# Designing a minibinder against a DUF6484 domain-containing protein

The target was a DUF6484 domain-containing protein from Pseudomonadota.

Target sequence: MSRTANKRASRPESEQTTGATLLRPLLNAPTTPIEHAPTAPGVIIGELLAIAHDRRTPLVVYPGQPGTAALAALTVVDLHGAHIGRRVTLMFEGADPAKPIIMGVLQEREDWPLAERPVQVEIDADGERMVIGAQEQMVLRCGKASITLTKAGKVLIQGAYVLSRSTGVNRIKGGSVQLN

Starting binder: SDEEDAEYVGPLIAGLVSEDPKEKEKYKKELKKQSSSFLKALVAYMEARKGYPAYKEAYKYALKVYKEKVKEEQ

The two are predicted to dock like this:
């Protein structure tokens, strides 16, 4: 069966002896090896399907994988919830198709040119608790809103609008409380 | 957006095709709790991705659940 892509560089192979078969111009059903361009080493493109909560284990899927269940993967890059659903580049431990290693997360094409995203920091503590500390000062800031913790023990909450709401007790205690 | 839906949907699909029978049943029950409109969107999302074995397998079950949910609502 001949190739329908008549363009180019597609050609086939030998007629009847060992050797590269050229595609016709031509033309017979081939029984010989098709001439191939040298293959470059490839990577497998898969999808990050989930990150298991227990141990932050990435689960991936890819075309041609063994079985239907998502595969637990190792990763050489940090993975976050926003990466779920994105395509990932995969290599395999010991060439075992059941042991993928995530080598990277493909960036999605939005707008080329100057669409620089802001700096994003994502912290995900797996289970028990997260402790973030600094010796002098910590600041969480978004525009005009901020929360500042100081070494002296001040907690400053500033913003154009501050809401404190709970379905249970909302307790405020101090030596004095000033309102307006 | 489709990306935020993938963050929710991915773990659900992983559970639906899990080799652990307890996990699979957990997520099958979770799937049955969803509205018919969510199930319709989910089925379409999975159908577009049937090139992956996990999505193909999950799609079959999600479609069954969707059809059953629609009958219950009629």
């Amino acid at each position: 069966m001949s190739r329908t892509a008549n363009k180019r560089a597609s050609r086939p192979e030998s007629e009847q002896t060992t050797g590269a078969t050229l595609l016709r111009p031509l033309l017979n059903a081939p029984t010989t090896p098709i001439e191939h361009a040298p293959t470059a080493p490839g990577v497998i493109i898969g999808e990050l399907l989930a990150i298991a909560h227990d141990r932050r284990t990435p689960l991936v899927v890819y075309p041609g994988q063994p079985g239907t269940a998502a595969l637990a993967a190792l990763t050489v890059v940090d993975l976050h919830g926003a990466h779920i659903g994105r395509r990932v580049t995969l290599m395999f431990e010991g060439a075992d198709p059941a042991k993928p290693i995530i080598m990277g997360v493909l960036q999605e094409r939005e707008d080329w040119p100057l669409a620089e995203r802001p700096v994003q920091v994502e912290i995900d503590a797996d289970g028990e608790r997260m402790v973030i500390g600094a010796q002098e000062q910590m600041v969480l800031r978004c525009g005009k809103a901020s929360i500042t913790l100081t070494k002296a023990g001040k907690v400053l909450i500033q913003g154009a609008y501050v809401l404190s709401r709970s379905t249970g007790v909302n307790r405020i205690k101090g030596g004095s409380v000033q309102l307006n | 957006s489709d990306e935020e839906d993938a963050e929710y949907v991915g773990p659900l699909i992983a559970g639906l095709v899990s080799e652990d029978p307890k996990e699979k049943e957990k997520y099958k029950k979770e799937l049955k709790k969803q509205s018919s409109s969510f199930l319709k969107a989910l089925v379409a999302y999975m159908e577009a991705r049937k090139g992956y074995p996990a999505y193909k397998e999950a799609y079959k079950y999600a479609l069954k659940v969707y059809k059953e949910k629609v009958k219950e609502e009629q």

Every structure and binding effect described here was predicted by computation, and none was measured.

## Helix 4 and the target's strands and loop

Step 1, Y55I in the binder's helix 4, was predicted to be damaging. The tyrosine had hydrogen-bonded to target E47 and lain against both E47 and L49, on a strand. With isoleucine, the model could not place the binder reliably. Isoleucine is hydrophobic but has neither a ring nor a hydroxyl, so greasiness alone seemed insufficient here. The starting design remained the parent sequence.

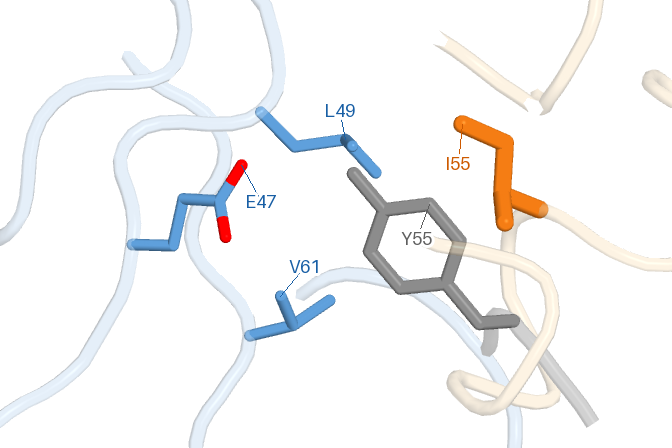
Y55I beside target E47, L49 and V61, with the old side chain gray, the new one orange and the target's residues blue. Only one of the repeated predictions is pictured each time, with dashes for its possible hydrogen bonds; only those that persist from model to model count as bonds in the text.

In step 2, E57A made the binder far more likely to bind, by the model. Alanine touched T68 in a target loop, just as glutamate had, while binder A54 and Y55 gained contact with target V61. Removing a long, charged side chain may have let helix 4 settle more snugly. This variant became the parent sequence.

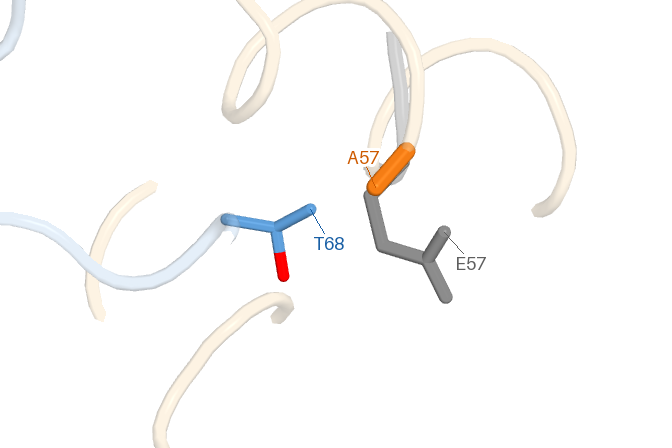
E57A next to target T68.

## Helix 1 and the loop beyond it

Step 3 introduced E3V near the start of helix 1, and it was predicted to be advantageous. The glutamate had only grazed target A82, and valine made no consistent contact. Binder E7 even lost its hydrogen bond to the backbone of target A82, and Y55 lost touch with target V61. The contacts did not explain the gain, but V3 was carried forward alongside A57.

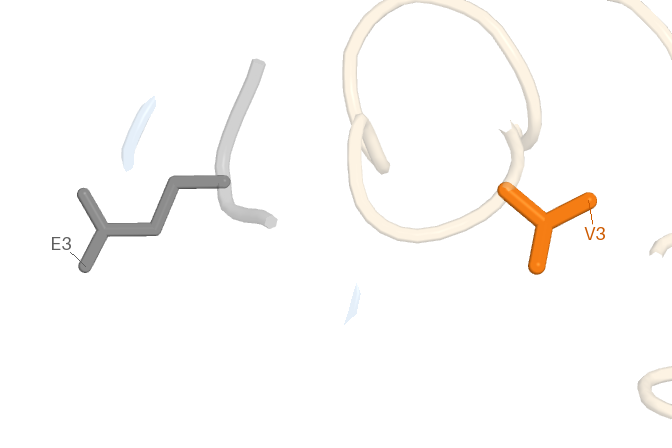
E3V, with the old binder overlaid on the new pose and no target residue near enough to draw.

E7K, in step 4, left the binder less likely to bind, by the model. Glutamate had rested against target G81 and I84, whereas lysine found no lasting partner, and neighboring binder A6 also came away from I84. The longer, positive side chain apparently held this end of helix 1 less well. E7 was retained.

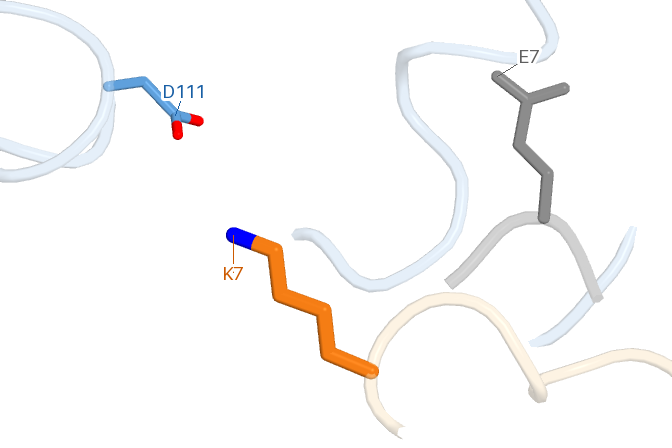
E7K and target D111, with the old binder overlaid on the new pose.

Step 5 combined E7K+I13E and was predicted to be severely damaging. In the parent sequence, E7 met target G81 and I84, and I13 leaned on target L49; the variant had no dependable docking position. Since E7K alone had cost less, putting a charge against the hydrophobic L49 probably added to the harm. Neither change was kept.

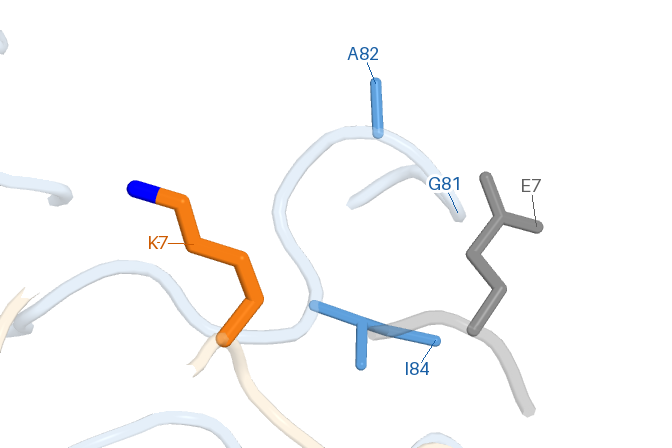
E7K from the E7K+I13E variant, overlaid on the earlier pose near target G81, A82 and I84.

The model predicted that step 6, E19P in the loop after helix 1, would be tolerated, with essentially no difference. Proline touched target A69 as glutamate had, and binder Y55 regained contact with target V61. The loop evidently did not need a negative charge here. With no clear benefit, the parent sequence stood.

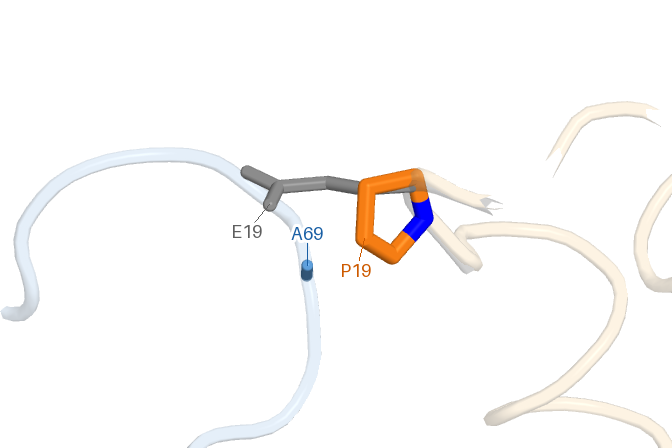
E19P beside target A69.

## The start of helix 4

With P53L+A54N in step 7, the binder was far less likely to bind, by the model. Binder P53 had nestled against target loop residues P63, Q65 and T68, and A54 against target V61. No convincing complex emerged after the changes. Both enlarged a compact residue, so crowding was plausible, although their effects could not be separated. The pair was discarded.

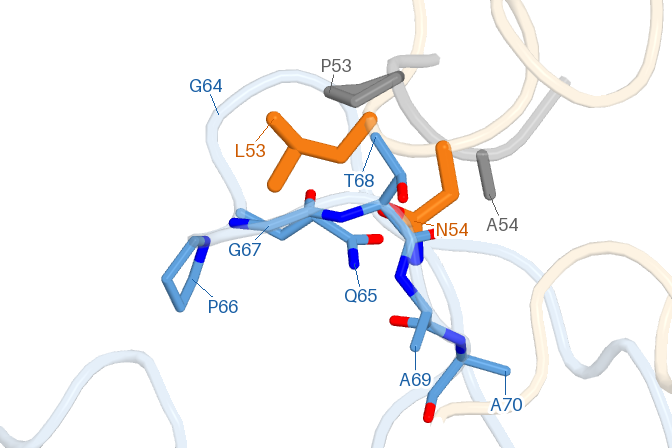
P53L+A54N, overlaid on the earlier pose beside the target stretch from G64 to A70.

Step 8 tried P53E alone, which was predicted to be highly damaging. In place of proline's contacts with target P63, Q65 and T68, glutamate touched target G64 and hydrogen-bonded to its backbone. The binder shifted, and its R49 formed a salt bridge with target E47. These new polar interactions apparently could not replace the fit of the proline ring, and P53 stayed.

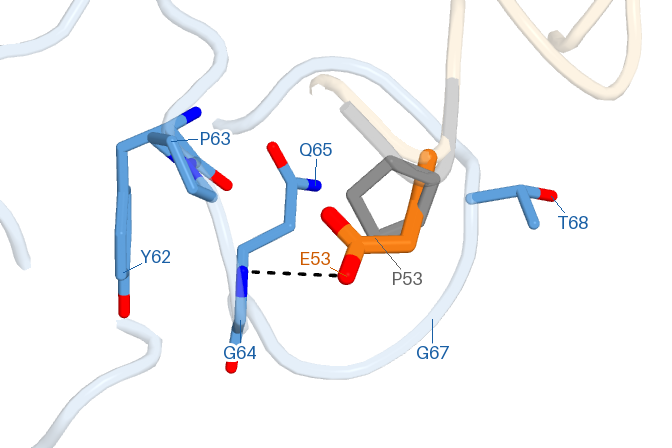
P53E among target Y62, P63, G64, Q65, G67 and T68.

For step 9, E7K+Y55K, the prediction was again severe damage. The changes removed the glutamate that met target G81 and I84 and the tyrosine that hydrogen-bonded to target E47, and the binder's placement became uncertain. Lysine might in principle pair with E47, but this variant fared worse than E7K alone, suggesting that a positive charge was no substitute for the tyrosine. It was not adopted.

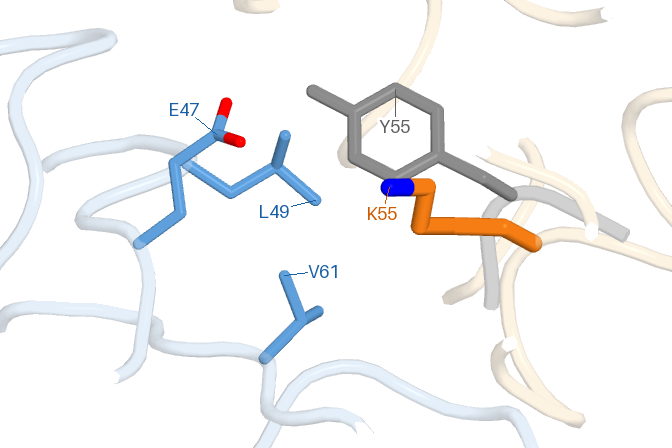
Y55K from the E7K+Y55K variant, overlaid on the earlier pose near target E47, L49 and V61.

P53S made the binder less likely to bind, by the model, in step 10. Serine kept contact with target T68 and hydrogen-bonded to the backbone of target G67, while binder Y52 gained contact with target E47. However, proline's contacts with target P63 and Q65 were gone. Serine cost less than glutamate, but even this small residue seemed to lack the ring's shape and rigidity. The parent sequence was unchanged.

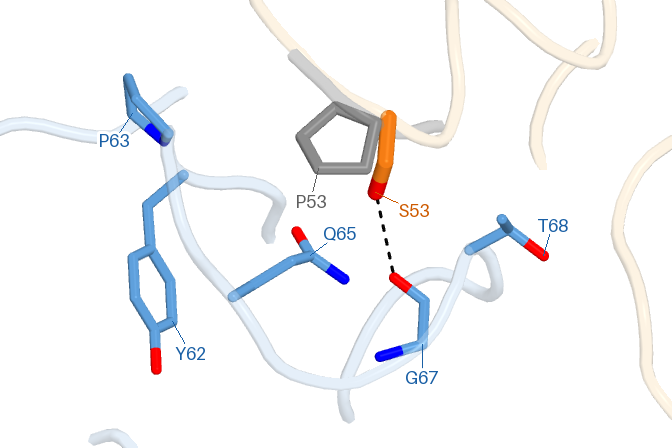
P53S with target Y62, P63, Q65, G67 and T68.

Step 11, A54Q, was predicted to be strongly damaging. Alanine's methyl group had sat against target V61, and with glutamine the model found no trustworthy arrangement. This single change suggested that the site had little room for a larger, polar side chain, which may also have contributed in step 7. A54 was retained.

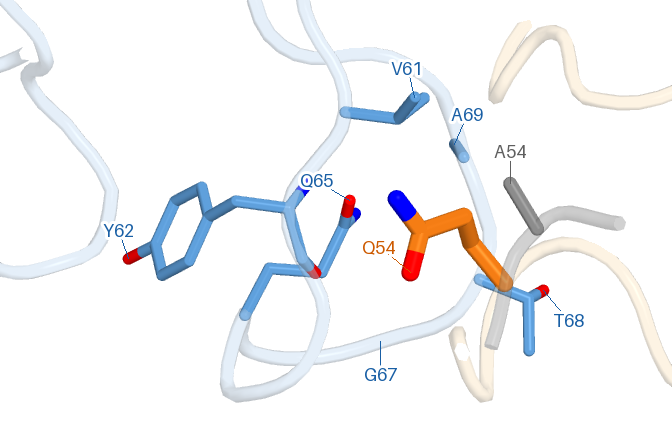
A54Q, overlaid on the earlier pose near target V61, Y62, Q65, G67, T68 and A69.

After Y55A in step 12, the binder was much less likely to bind, by the model. Tyrosine's hydrogen bond and packing with target E47 disappeared, and the binder took up a different pose in which alanine merely brushed target L49. Together with the isoleucine and lysine variants, this pointed to Y55 as an anchor, though it did not separate the role of the ring from that of the hydroxyl. Y55 stayed.

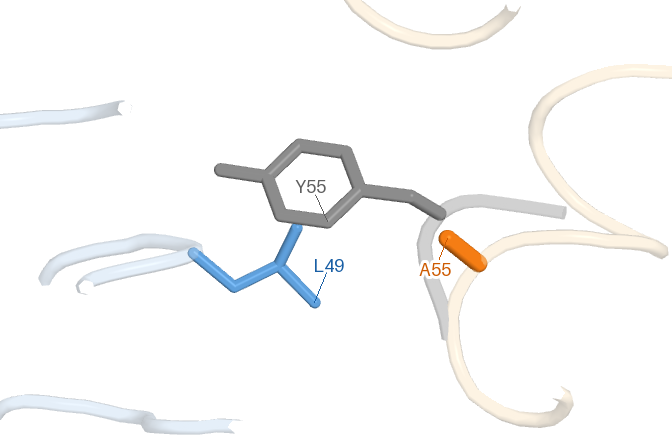
Y55A and target L49, with the old binder overlaid on the new pose.

## The face of helix 1 and its adjoining loop

Step 13 paired I13M+V17M in helix 1 and was predicted to be damaging. M13 still touched target L49, but M17 met target L49 and A69 where valine had met T68 and A69. As the binder shifted, its Y45, R49 and Y52 gained a hydrogen bond, a salt bridge and packing, respectively, with target E47. Meanwhile, binder E7 left target I84, and P53 left target T68. The long, flexible methionines may have fitted less neatly than the branched originals, and they were dropped.

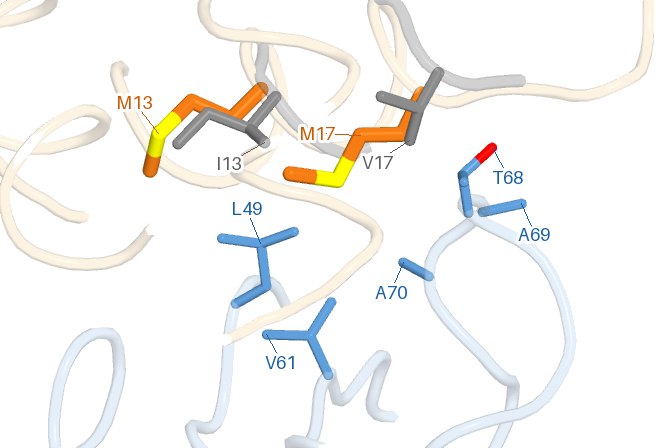
I13M+V17M near target L49, V61, T68, A69 and A70, with the old binder overlaid on the new pose.

A14D+E19T, in step 14, made binding far less likely, by the model. Binder A14 had lain against target L49, and E19 against target A69; the variant could not be docked with confidence. Because position 19 had accepted proline, the likelier cause was aspartate's charge against a hydrophobic surface, although neither change was tested alone. Both were set aside.

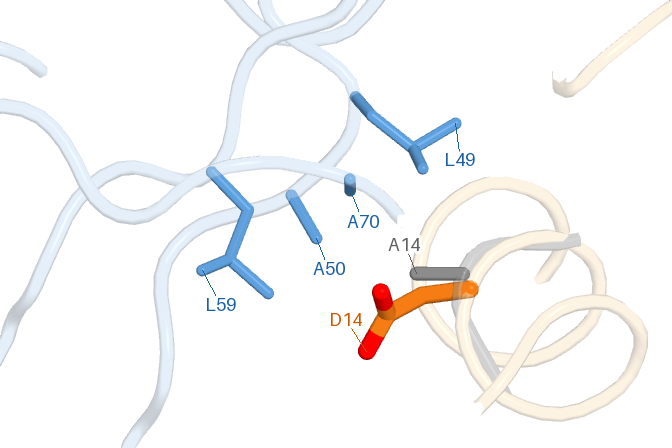
A14D from the A14D+E19T variant, near target L49, A50, L59 and A70.

The changes in step 15, V17L+E19A, were predicted to be very damaging. Valine had rested on target T68 and A69, but leucine only skimmed those residues and A70, while A19 lost steady contact with the target. The binder moved, bringing its Y52 against target G46. Leucine's different shape, the shorter residue at 19, or both may have loosened the hold on this target loop. The parent sequence remained as it was.

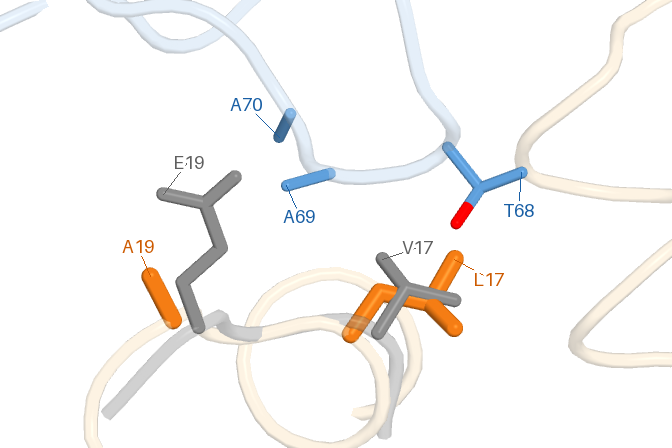
V17L+E19A beside target T68, A69 and A70.

Step 16, E19M, was predicted to be tolerated, with about the same prospect of binding. Methionine took over glutamate's contact with target A69, and nothing else changed at the interface. Extra hydrophobicity seemed to offer little here, so E19 was kept.

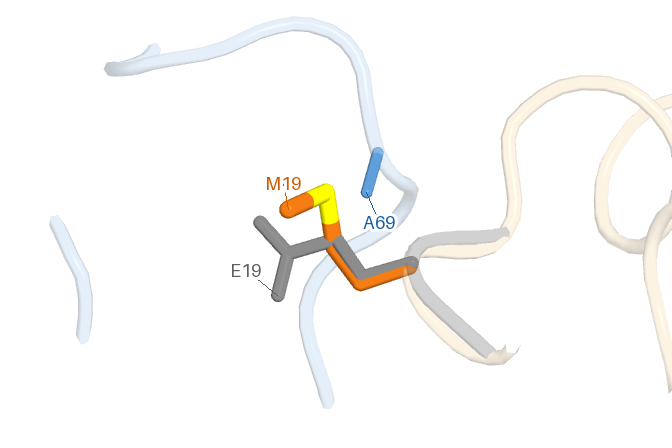
E19M and target A69, with the old binder overlaid on the new pose.

In step 17, E7N+P11L made the binder more likely to bind, by the model. Asparagine gave up glutamate's contact with target G81, kept I84, and hydrogen-bonded to the backbone of target I51 on a strand. Leucine kept proline's contact with target A50 and also reached target H53. The pose shifted: binder V3 met target G81, and Y45 and R49 in helix 3 formed a hydrogen bond and a salt bridge with target E47. Binder A6 and A14 lost their respective contacts with target I84 and L49.

An amide suits an exposed backbone group, and replacing a proline within a helix can steady it, so either change could have helped. The two were carried forward together as the new parent sequence.

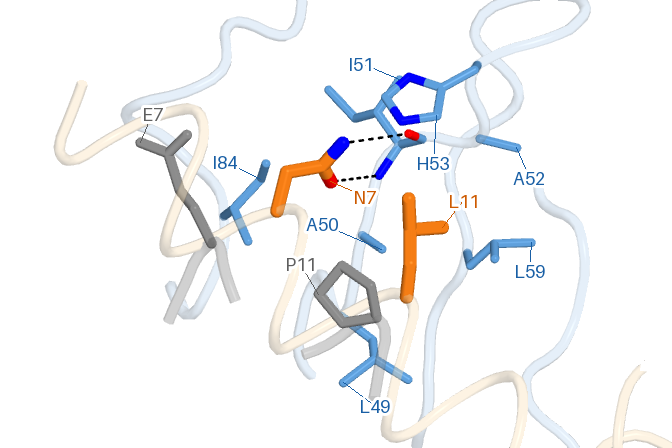
E7N+P11L beside the target stretch from L49 to H53, with target L59 and I84.

E19Y, in step 18, was predicted to be tolerated, with no clear gain or loss. Tyrosine preserved the contact with target A69 and added a hydrogen bond to the backbone of target T68. That bond brought no evident advantage, consistent with a permissive position, and the change was not kept.

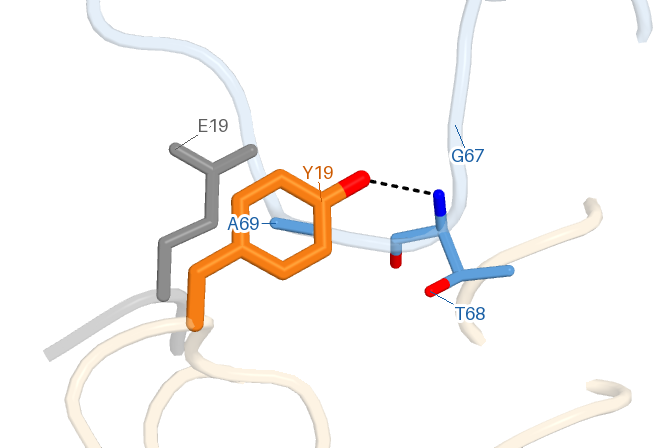
E19Y near target G67, T68 and A69.

## What the target wants from a binder

The best design came from step 17 and carried E3V+E7N+P11L+E57A. By the model, it was far more likely to bind than the starting design, and its interface was predicted with confidence.

Final binder: SDVEDANYVGLLIAGLVSEDPKEKEKYKKELKKQSSSFLKALVAYMEARKGYPAYKAAYKYALKVYKEKVKEEQ

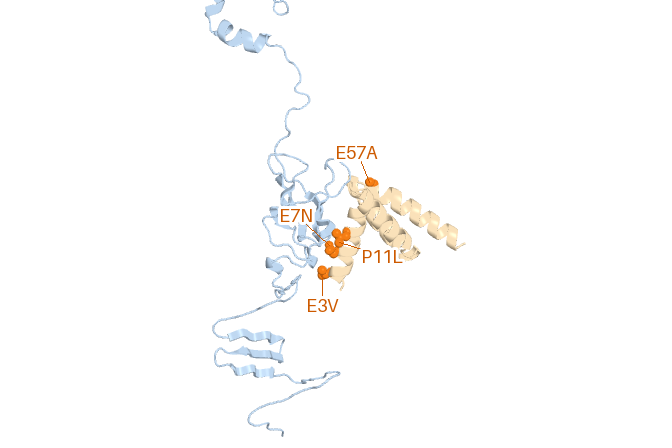
The final complex, with the target pale blue, the binder pale orange and the side chains that differ from the start as orange spheres.

The predictions favored a close fit around the start of the binder's helix 4. That meant proline at 53 against target P63, Q65 and T68, a small alanine at 54 against V61, tyrosine at 55 against E47, L49 and V61, and alanine rather than glutamate at 57 against T68. Binder Y52 also lay across target E47 and V61 to P63, but was never varied.

Along helix 1, they favored branched hydrophobic residues, I13 against target L49 and V17 against target T68 and A69, with A14 left small and uncharged; this evidence came from paired changes. N7 and L11 were favored together, reaching the target's I51 backbone, A50 and H53. Valine was preferred to glutamate at 3, while position 19 accepted proline, methionine or tyrosine without benefit.

The predictions argued against lysine at 7, acidic residues facing target L49, larger polar residues at 54, and replacing P53 or Y55. New hydrogen bonds and salt bridges, even with target E47, also appeared in poorer designs, so the model favored preserving the close fit over adding polar contacts at its expense.